Biochemist: The target is a DUF3168 domain-containing protein from Edwardsiella, possibly just one domain of it: MIELAIKTSLERITGMAVYPLLLPPDVMTGITYQRISDPAIETGLVRTRLVEGRFQVTFYVVDMFTRLVTMDRDVWSVWQGIVHSSLEGYDVQFIERAGLQDGQEILNNGSIVYSRRRDYLITFSE

The starting design is a 79-residue minibinder: GNPPPVSDKEFEEFFKNDEPLFIKLLKEALNKKFSDKDLQEIAKMILKKLEKGEKFTKEEEKDKKALGRILFRAYKANQ

Structure prediction before any mutation:
Amino acid sequence: MIELAIKTSLERITGMAVYPLLLPPDVMTGITYQRISDPAIETGLVRTRLVEGRFQVTFYVVDMFTRLVTMDRDVWSVWQGIVHSSLEGYDVQFIERAGLQDGQEILNNGSIVYSRRRDYLITFSE
Amino acid sequence: GNPPPVSDKEFEEFFKNDEPLFIKLLKEALNKKFSDKDLQEIAKMILKKLEKGEKFTKEEEKDKKALGRILFRAYKANQ
Repeated sequence: MIELAIKTSLERITGMAVYPLLLPPDVMTGITYQRISDPAIETGLVRTRLVEGRFQVTFYVVDMFTRLVTMDRDVWSVWQGIVHSSLEGYDVQFIERAGLQDGQEILNNGSIVYSRRRDYLITFSE
Repeated sequence: GNPPPVSDKEFEEFFKNDEPLFIKLLKEALNKKFSDKDLQEIAKMILKKLEKGEKFTKEEEKDKKALGRILFRAYKANQ
């Protein structure tokens, strides 16, 4: 599944631990990923395995908001260059960046967990 | 600032009005051999027919439009 490629790429670019869906209990920093949808790309005569996958990637940091911005920028600087190529061994035509949602949660000790959620539209061969 | 995803309106304007860009993007992608075998087959067929001035069937027009959307979205995403 392309999710392994997404996880591996995010780990390589950011150096952060990357988890499916949610951070583990008591883990406050890291990155999560989730497939939201994957409609097939309609064609005419020729059948393809191409899908438009929407993936949500959420970055989490404690107190260091600038680290969040840097990780988001670094991921896009790599993924934007993937055109008619591959992501960690998976055939990818291109990646588009959509939605952005920042959040914060104040912990009991006064520290702040910052989050940034990005939607990526990845056109790839399933 | 990253560009937003391509709207349907923006794509339709490109596809209707800018065949030179379509052909340029098609040739560039074929030079990279695409990362998808079936998409490469569509691209080869479309380019060959365009060079010969041949008509497309209804199903081939669907293939051409699907290819055009991929090429244009990839082009816009990489800018």

How does it sit?

Structural biologist: All the structures and outcomes here are computed, with nothing measured at the bench. Binder helix 4 runs from a target loop, where its D63 hydrogen-bonds to the backbone of target G44, L45 and V46, across to the strands. There, binder I70 and A74 rest against target F94, and binder R73 forms salt bridges with target E52 and E96. Binder helices 2 and 3 and their connecting loop reach target H84, Q93 and L50, while the binder's N-terminal tail lies by target R97 and A98.

Biochemist: What does L39I/E59P do?

Structural biologist: It is predicted to be strongly deleterious. Binder residue 39 keeps target L50 but loses Q93, and residue 59 keeps target L45 but loses G44. Both new residues generally suit helices less well, though either could be responsible.

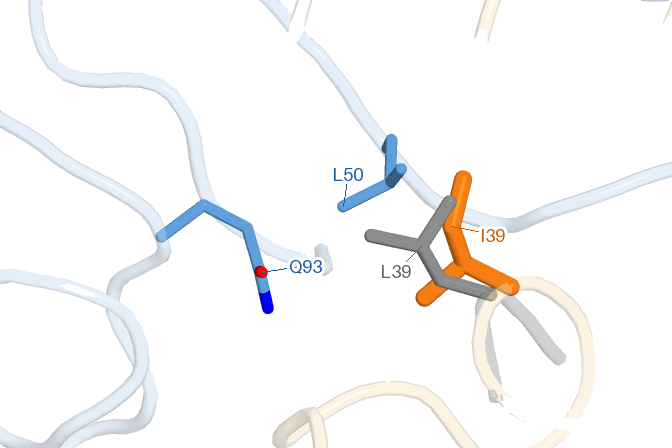
L39I beside target L50 and Q93, with the old side chain gray, the new one orange and target residues blue. Each close-up shows one of several predicted models, with close polar atoms joined by dashes; the discussion ignores those that don't recur across predictions.

Biochemist: And P5H/A66H?

Structural biologist: The calculation strongly disfavors it. Binder residue 5 moves from target A98 to E96. Binder A66 touches only target T43, whereas histidine also reaches G44 and hydrogen-bonds to the E42 backbone. Elsewhere, binder N2 and S35 lose contacts, so the added bulk may disturb the overall fit.

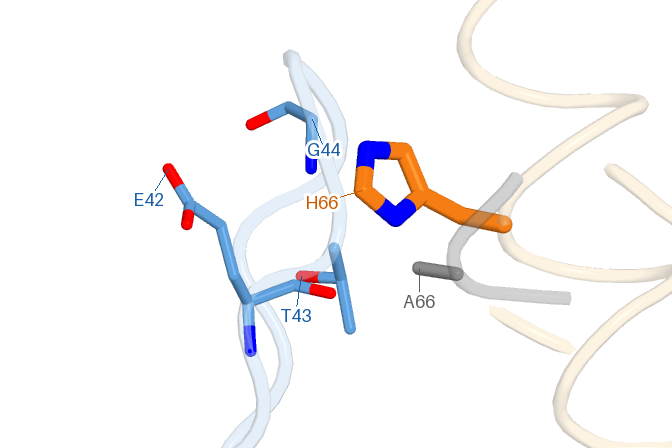
A66H with target E42, T43 and G44.

Biochemist: How about F34L/S35T?

Structural biologist: That mutant is predicted to be neutral. In this binder loop, leucine still lies against target H84, and threonine retains the hydrogen bond to target Q93, though not the one to the S85 backbone. Similar chemistry seems tolerated. The starting design remains the template, meaning the best so far, on which each mutant is built.

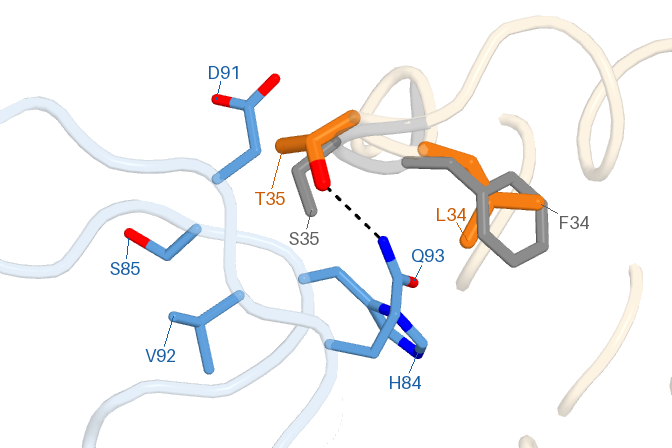
S35T and F34L with target H84, S85, D91 and Q93.

Biochemist: What happens with F34Y/D36S/A74L?

Structural biologist: It is computed to be very unfavorable. Binder Y34 keeps target H84, and L74 adds target V83 and H84 to F94. But the shorter S36 gives up aspartate's contact with target L50 and its hydrogen bond to target S125. That loss or crowding at binder position 74 could explain it.

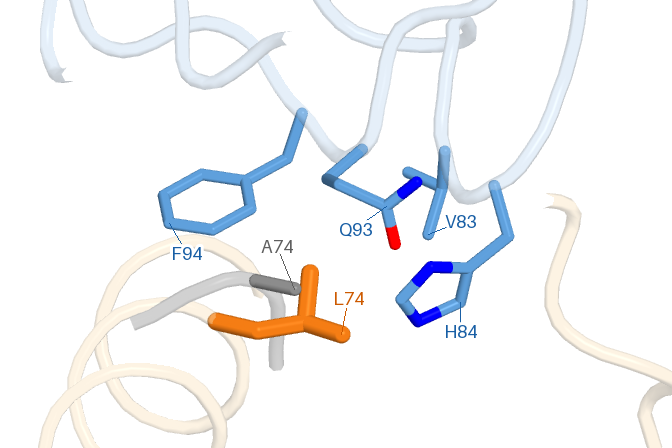
A74L among target V83, H84, Q93 and F94.

Biochemist: And D38N/L39V/L71K?

Structural biologist: This is strongly disfavored by the calculation. Binder N38 gains a hydrogen bond to the target's R47 backbone, and K71 one to target H84, but the smaller V39 no longer reaches target Q93. Binder N2 and S35 also lose hydrogen bonds, so the new polar contacts apparently fail to compensate.

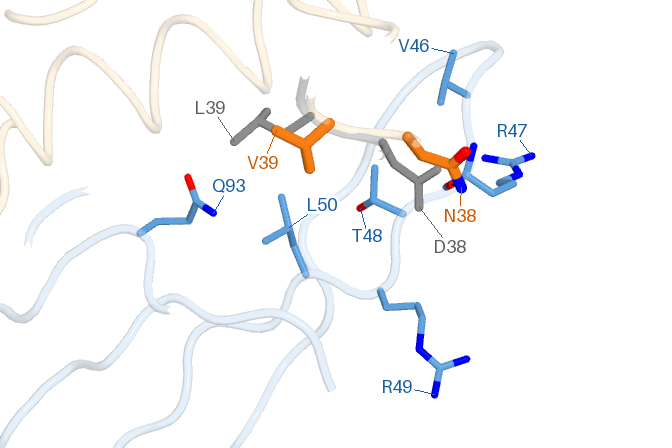
D38N and L39V with target V46 through L50 and Q93.

Biochemist: What about D38G?

Structural biologist: It is predicted to be beneficial and becomes the template. The aspartate in binder helix 3 leans on target T48, while glycine only grazes that loop. Removing a charged side chain may let the neighbors settle: binder D36 gains a hydrogen bond to the target's R49 backbone, S35 gains one to target D91, and I42 meets target T43, although some other contacts go.

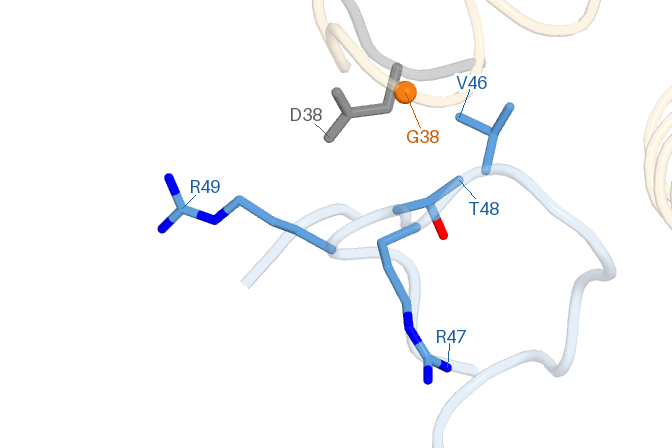
D38G beside target V46, R47, T48 and R49.

Biochemist: How does P3D/A29W fare?

Structural biologist: The calculation favors it, and both edits join the template. Binder P3 has no lasting partner, but aspartate forms a salt bridge with target R54. In binder helix 2, A29 touches only target H84; the broad tryptophan also covers V83 and Q93, and its backbone hydrogen-bonds to H84. Binder K32 gains bonds to that histidine too. Charge pairing and extra buried surface may both contribute.

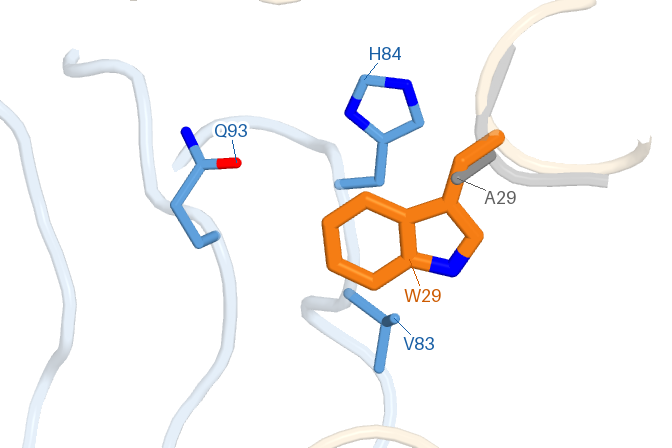
A29W with target V83, H84 and Q93.

Biochemist: What does P5L do?

Structural biologist: It is computed to be highly unfavorable. Leucine touches target E96 just as proline does in this template, and binder Q79 loses its backbone hydrogen bond to target Q80. The local contacts explain little; perhaps proline's rigidity helps organize the tail.

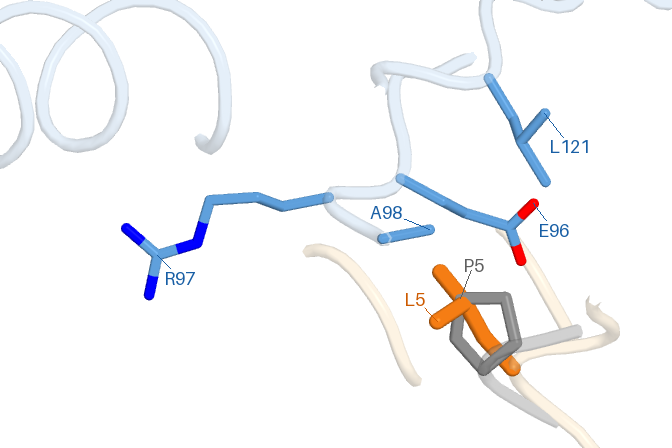
P5L near target E96, R97, A98 and L121.

Biochemist: And A74I?

Structural biologist: The edit is predicted to be strongly deleterious. Binder residue 74 trades target F94 for V83. Farther away, binder D3 loses its salt bridge, and W29 and K32 lose backbone bonds to target H84. I infer that a bulky, branched side chain here shifts how the binder sits.

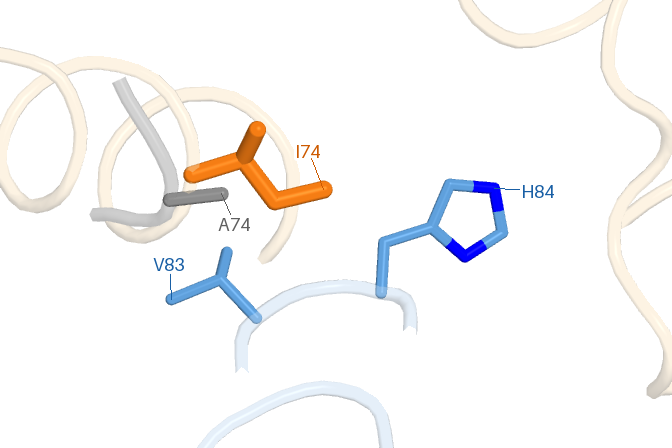
A74I by target V83 and H84, with the old binder superimposed on the new pose.

Biochemist: What about G1S/P5L/A74I together?

Structural biologist: The combination is heavily disfavored by the calculation. Binder S1 only brushes target R54, and L5 stays on target E96. This time I74 touches both target V83 and F94, so losing F94 is unlikely to be isoleucine's whole problem. Binder W29 and K32 again lose hydrogen bonds to target H84.

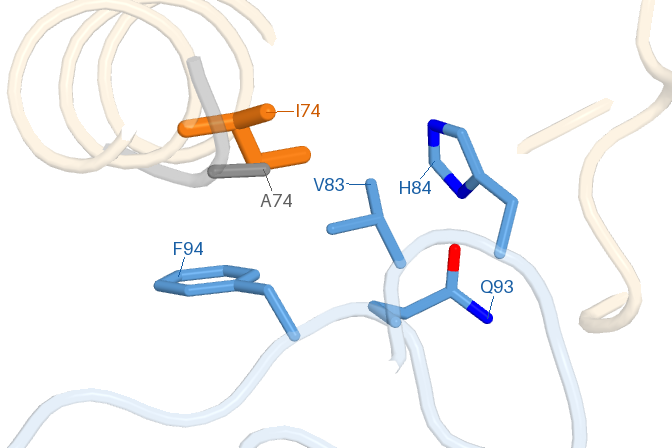
A74I with target V83, H84, Q93 and F94.

Biochemist: And P5L/A77Q?

Structural biologist: It is computed to be unfavorable. Binder L5 adds target L121. Binder Q77 reaches target W76 and E96 and bonds to the I95 backbone, replacing alanine's backbone bond to target Q80, while binder N78 and Q79 lose contacts. The setback is smaller than with P5L alone, so glutamine may partly compensate.

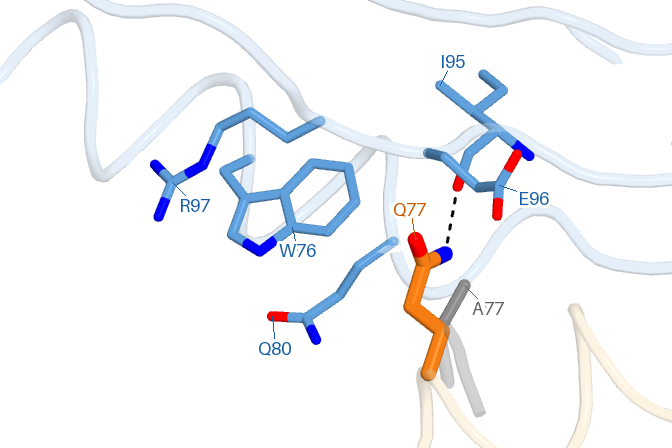
A77Q with target W76, Q80, I95 and E96.

Biochemist: What does A77S give?

Structural biologist: A mutant predicted to be deleterious. The backbone bond to target Q80 disappears, and the new hydroxyl finds no consistent partner on the target. Binder D3, P5 and K32 lose contacts as well. Serine's weaker preference for helices may loosen the end of helix 4.

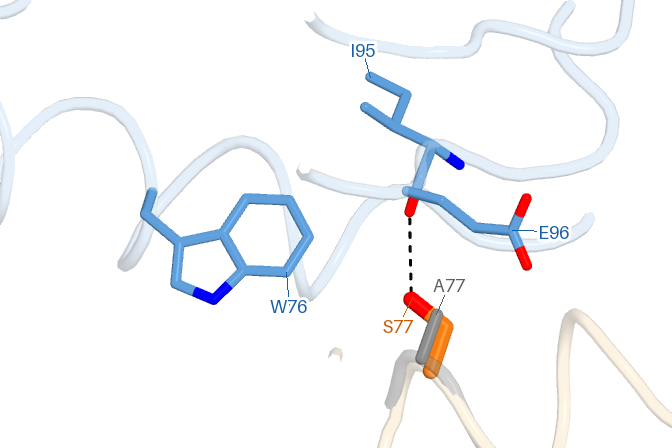
A77S near target W76, I95 and E96.

Biochemist: How about D3N?

Structural biologist: The calculation disfavors it. The salt bridge to target R54 goes, asparagine merely skims target R97 and A98, and binder P5 leaves target E96. Since the two side chains are similar in size, the negative charge is probably what matters.

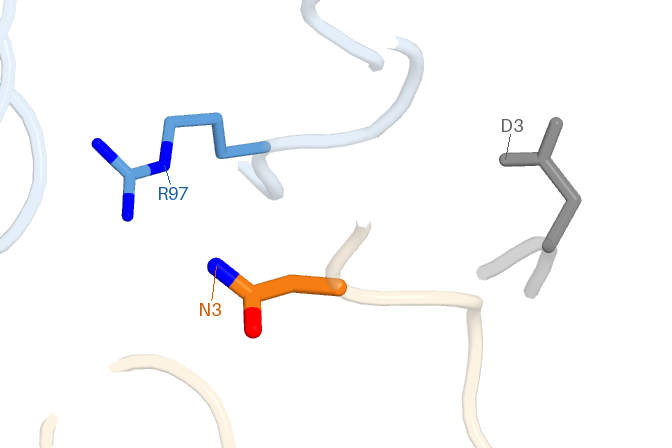
D3N by target R97, with the old binder superimposed on the new pose.

Biochemist: And K32Y?

Structural biologist: It is predicted to be severely deleterious. Tyrosine still touches target H84 but lacks the hydrogen bonds that binder K32 makes there. Binder W29 loses its bond to H84 too, and binder F34 its contact. Another ring may crowd this already aromatic patch.

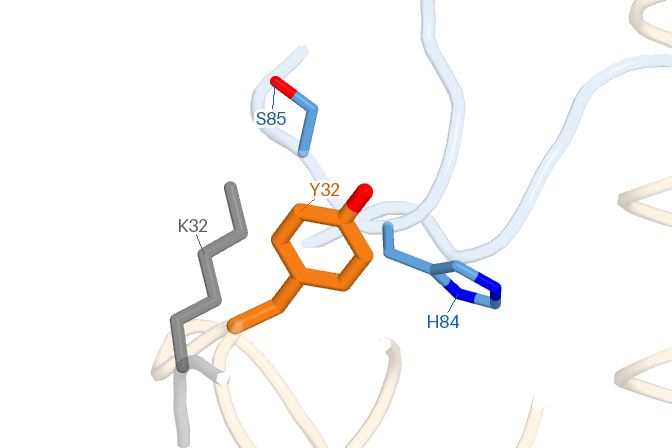
K32Y beside target H84 and S85.

Biochemist: What happens with L39Q/E59H/A74L?

Structural biologist: It is computed to be very unfavorable. No reliable arrangement of the complex emerges, so I can't describe new contacts. In the template, binder L39 meets target L50 and Q93, E59 meets target G44 and L45, and A74 meets target F94. Polarity at 39 and bulk at 74 are plausible causes, but the edits can't be separated.

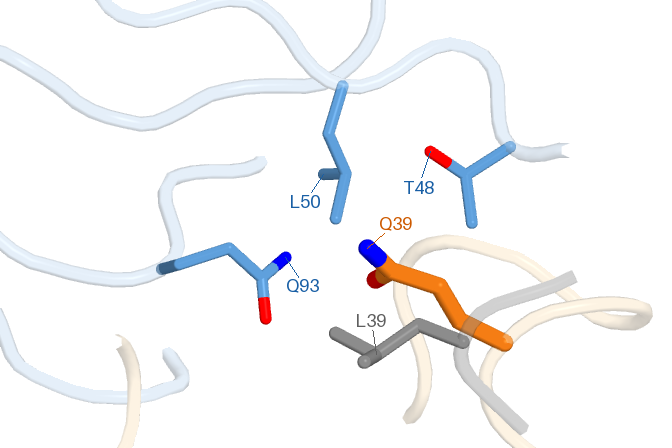
L39Q with target T48, L50 and Q93, the mutant superimposed on the earlier design's pose.

Biochemist: And L26I/D36N/E41K?

Structural biologist: This mutant is favored by the calculation and becomes the template. Binder residue 26 has no persistent target contact either way. N36 keeps target L50 and the S125 hydrogen bond, and bonds to the target backbone at T48 instead of R49. Binder residue 41 reverses charge but stays against target V46.

The binder's tail also rearranges: G1 and N2 pair backbone to backbone with target Q80 and I95, N2 bonds to target E96, and D3 switches its salt bridge from target R54 to R97. That may outweigh contacts lost by binder W29, though no single edit can take the credit.

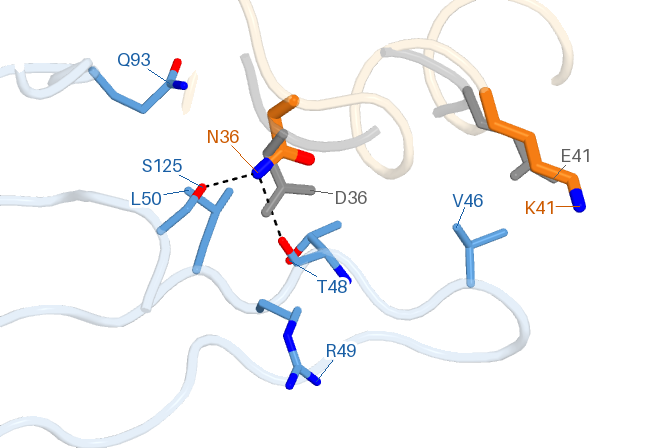
D36N and E41K with target V46, T48, R49, L50 and S125.

Biochemist: What does P5F/I70M do?

Structural biologist: It is predicted to be strongly deleterious. Binder F5 exchanges target L121 for R97, and G1 and N2 lose their new hydrogen bonds. Binder I70 spans target L50, Q93 and F94, whereas methionine keeps only Q93. Both a displaced tail and poorer hydrophobic packing could contribute.

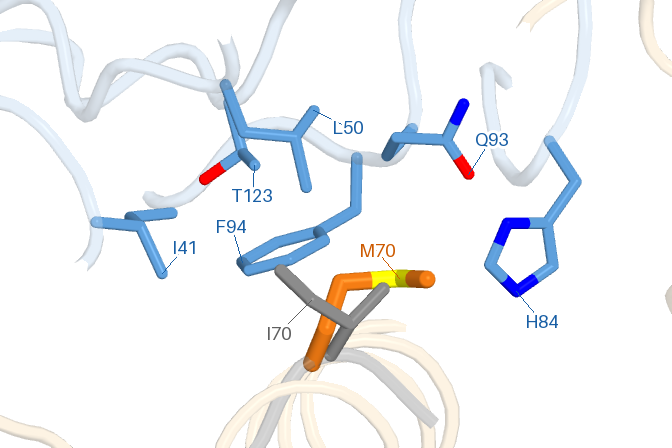
I70M with target residues including L50, Q93 and F94.

Biochemist: How about P5N/A66T/R73S?

Structural biologist: The calculation disfavors it by a wide margin. Binder T66 adds a hydrogen bond to the target's E42 backbone, but N5 abandons most of proline's packing, and tail hydrogen bonds go. S73 keeps target F94 while losing the salt bridges to target E52 and E96, probably a costly change beside that acidic pair.

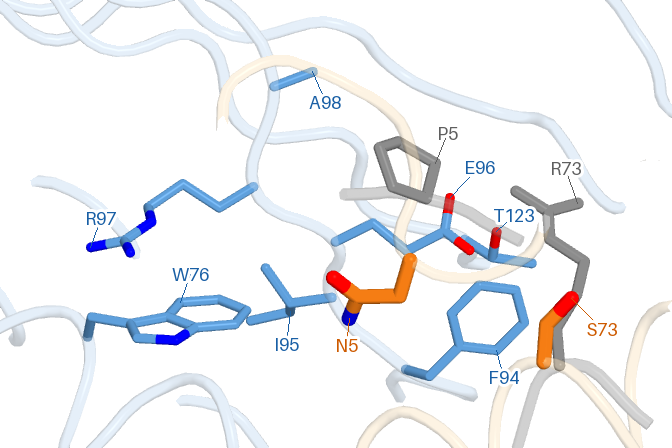
P5N and R73S with target residues including F94, E96 and A98.

Biochemist: And A74M/N78R?

Structural biologist: It is computed to be highly unfavorable. Binder A74 touches target H84 in this template, and methionine adds V83 and F94. Binder residue 78 stays on target V83. Yet the tail's bonds to target Q80, I95 and E96 vanish. That fits bulk at 74 altering the pose, although arginine may share the blame.

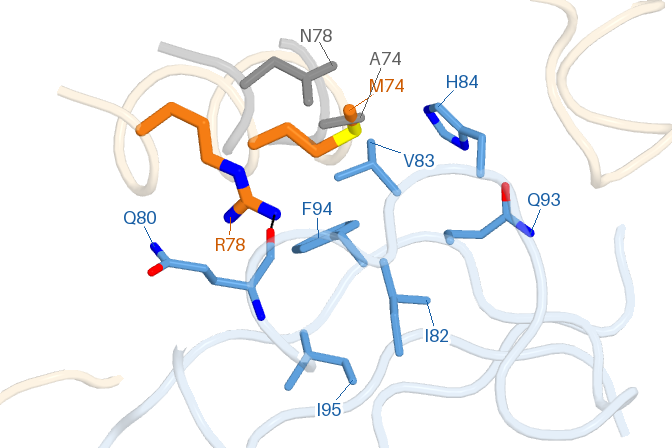
A74M and N78R with target residues including V83, H84 and F94.

Biochemist: Which design comes out best overall?

Structural biologist: The one carrying P3D/L26I/A29W/D36N/D38G/E41K. It is strongly favored by the calculation over the start, and its interface is predicted with confidence. Its sequence is: GNDPPVSDKEFEEFFKNDEPLFIKLIKEWLNKKFSNKGLQKIAKMILKKLEKGEKFTKEEEKDKKALGRILFRAYKANQ

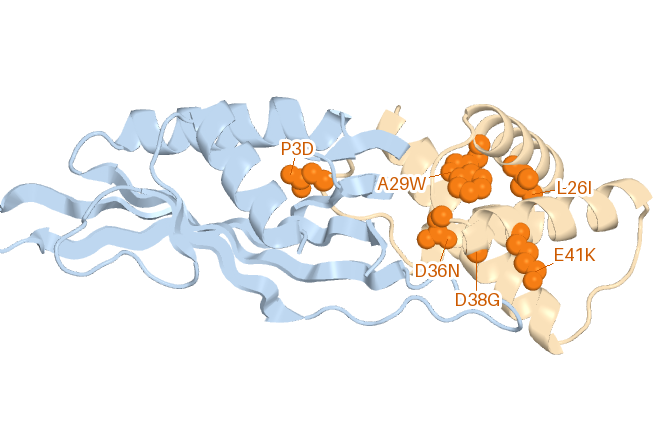
The final complex, with the target pale blue, the binder pale orange and side chains that differ from the start as orange spheres.

Biochemist: So what does this target want from a binder?

Structural biologist: The predictions favor a hydrophobic center with polar anchors around it. Binder L39 and I70 cover target L50, with I70 also on F94. Binder D63 accepts hydrogen bonds from the backbone of target G44 to V46, and positive R73 pairs with target E52 and E96. Those roles are inferred from contacts, since none of these residues is edited alone.

Around that center, the favored binder has a negative charge at 3 for a target arginine, proline at 5, a hydrogen-bonding aspartate or asparagine at 36 for target S125, and glycine at 38. Near target H84 it keeps K32 and carries W29, which arrives together with D3. Alanine remains the choice at 66, 74 and 77.

The predictions argue most clearly against replacing binder P5, enlarging A74 or putting tyrosine at 32. They also discourage adding local contacts at the expense of hydrogen bonds elsewhere in the interface.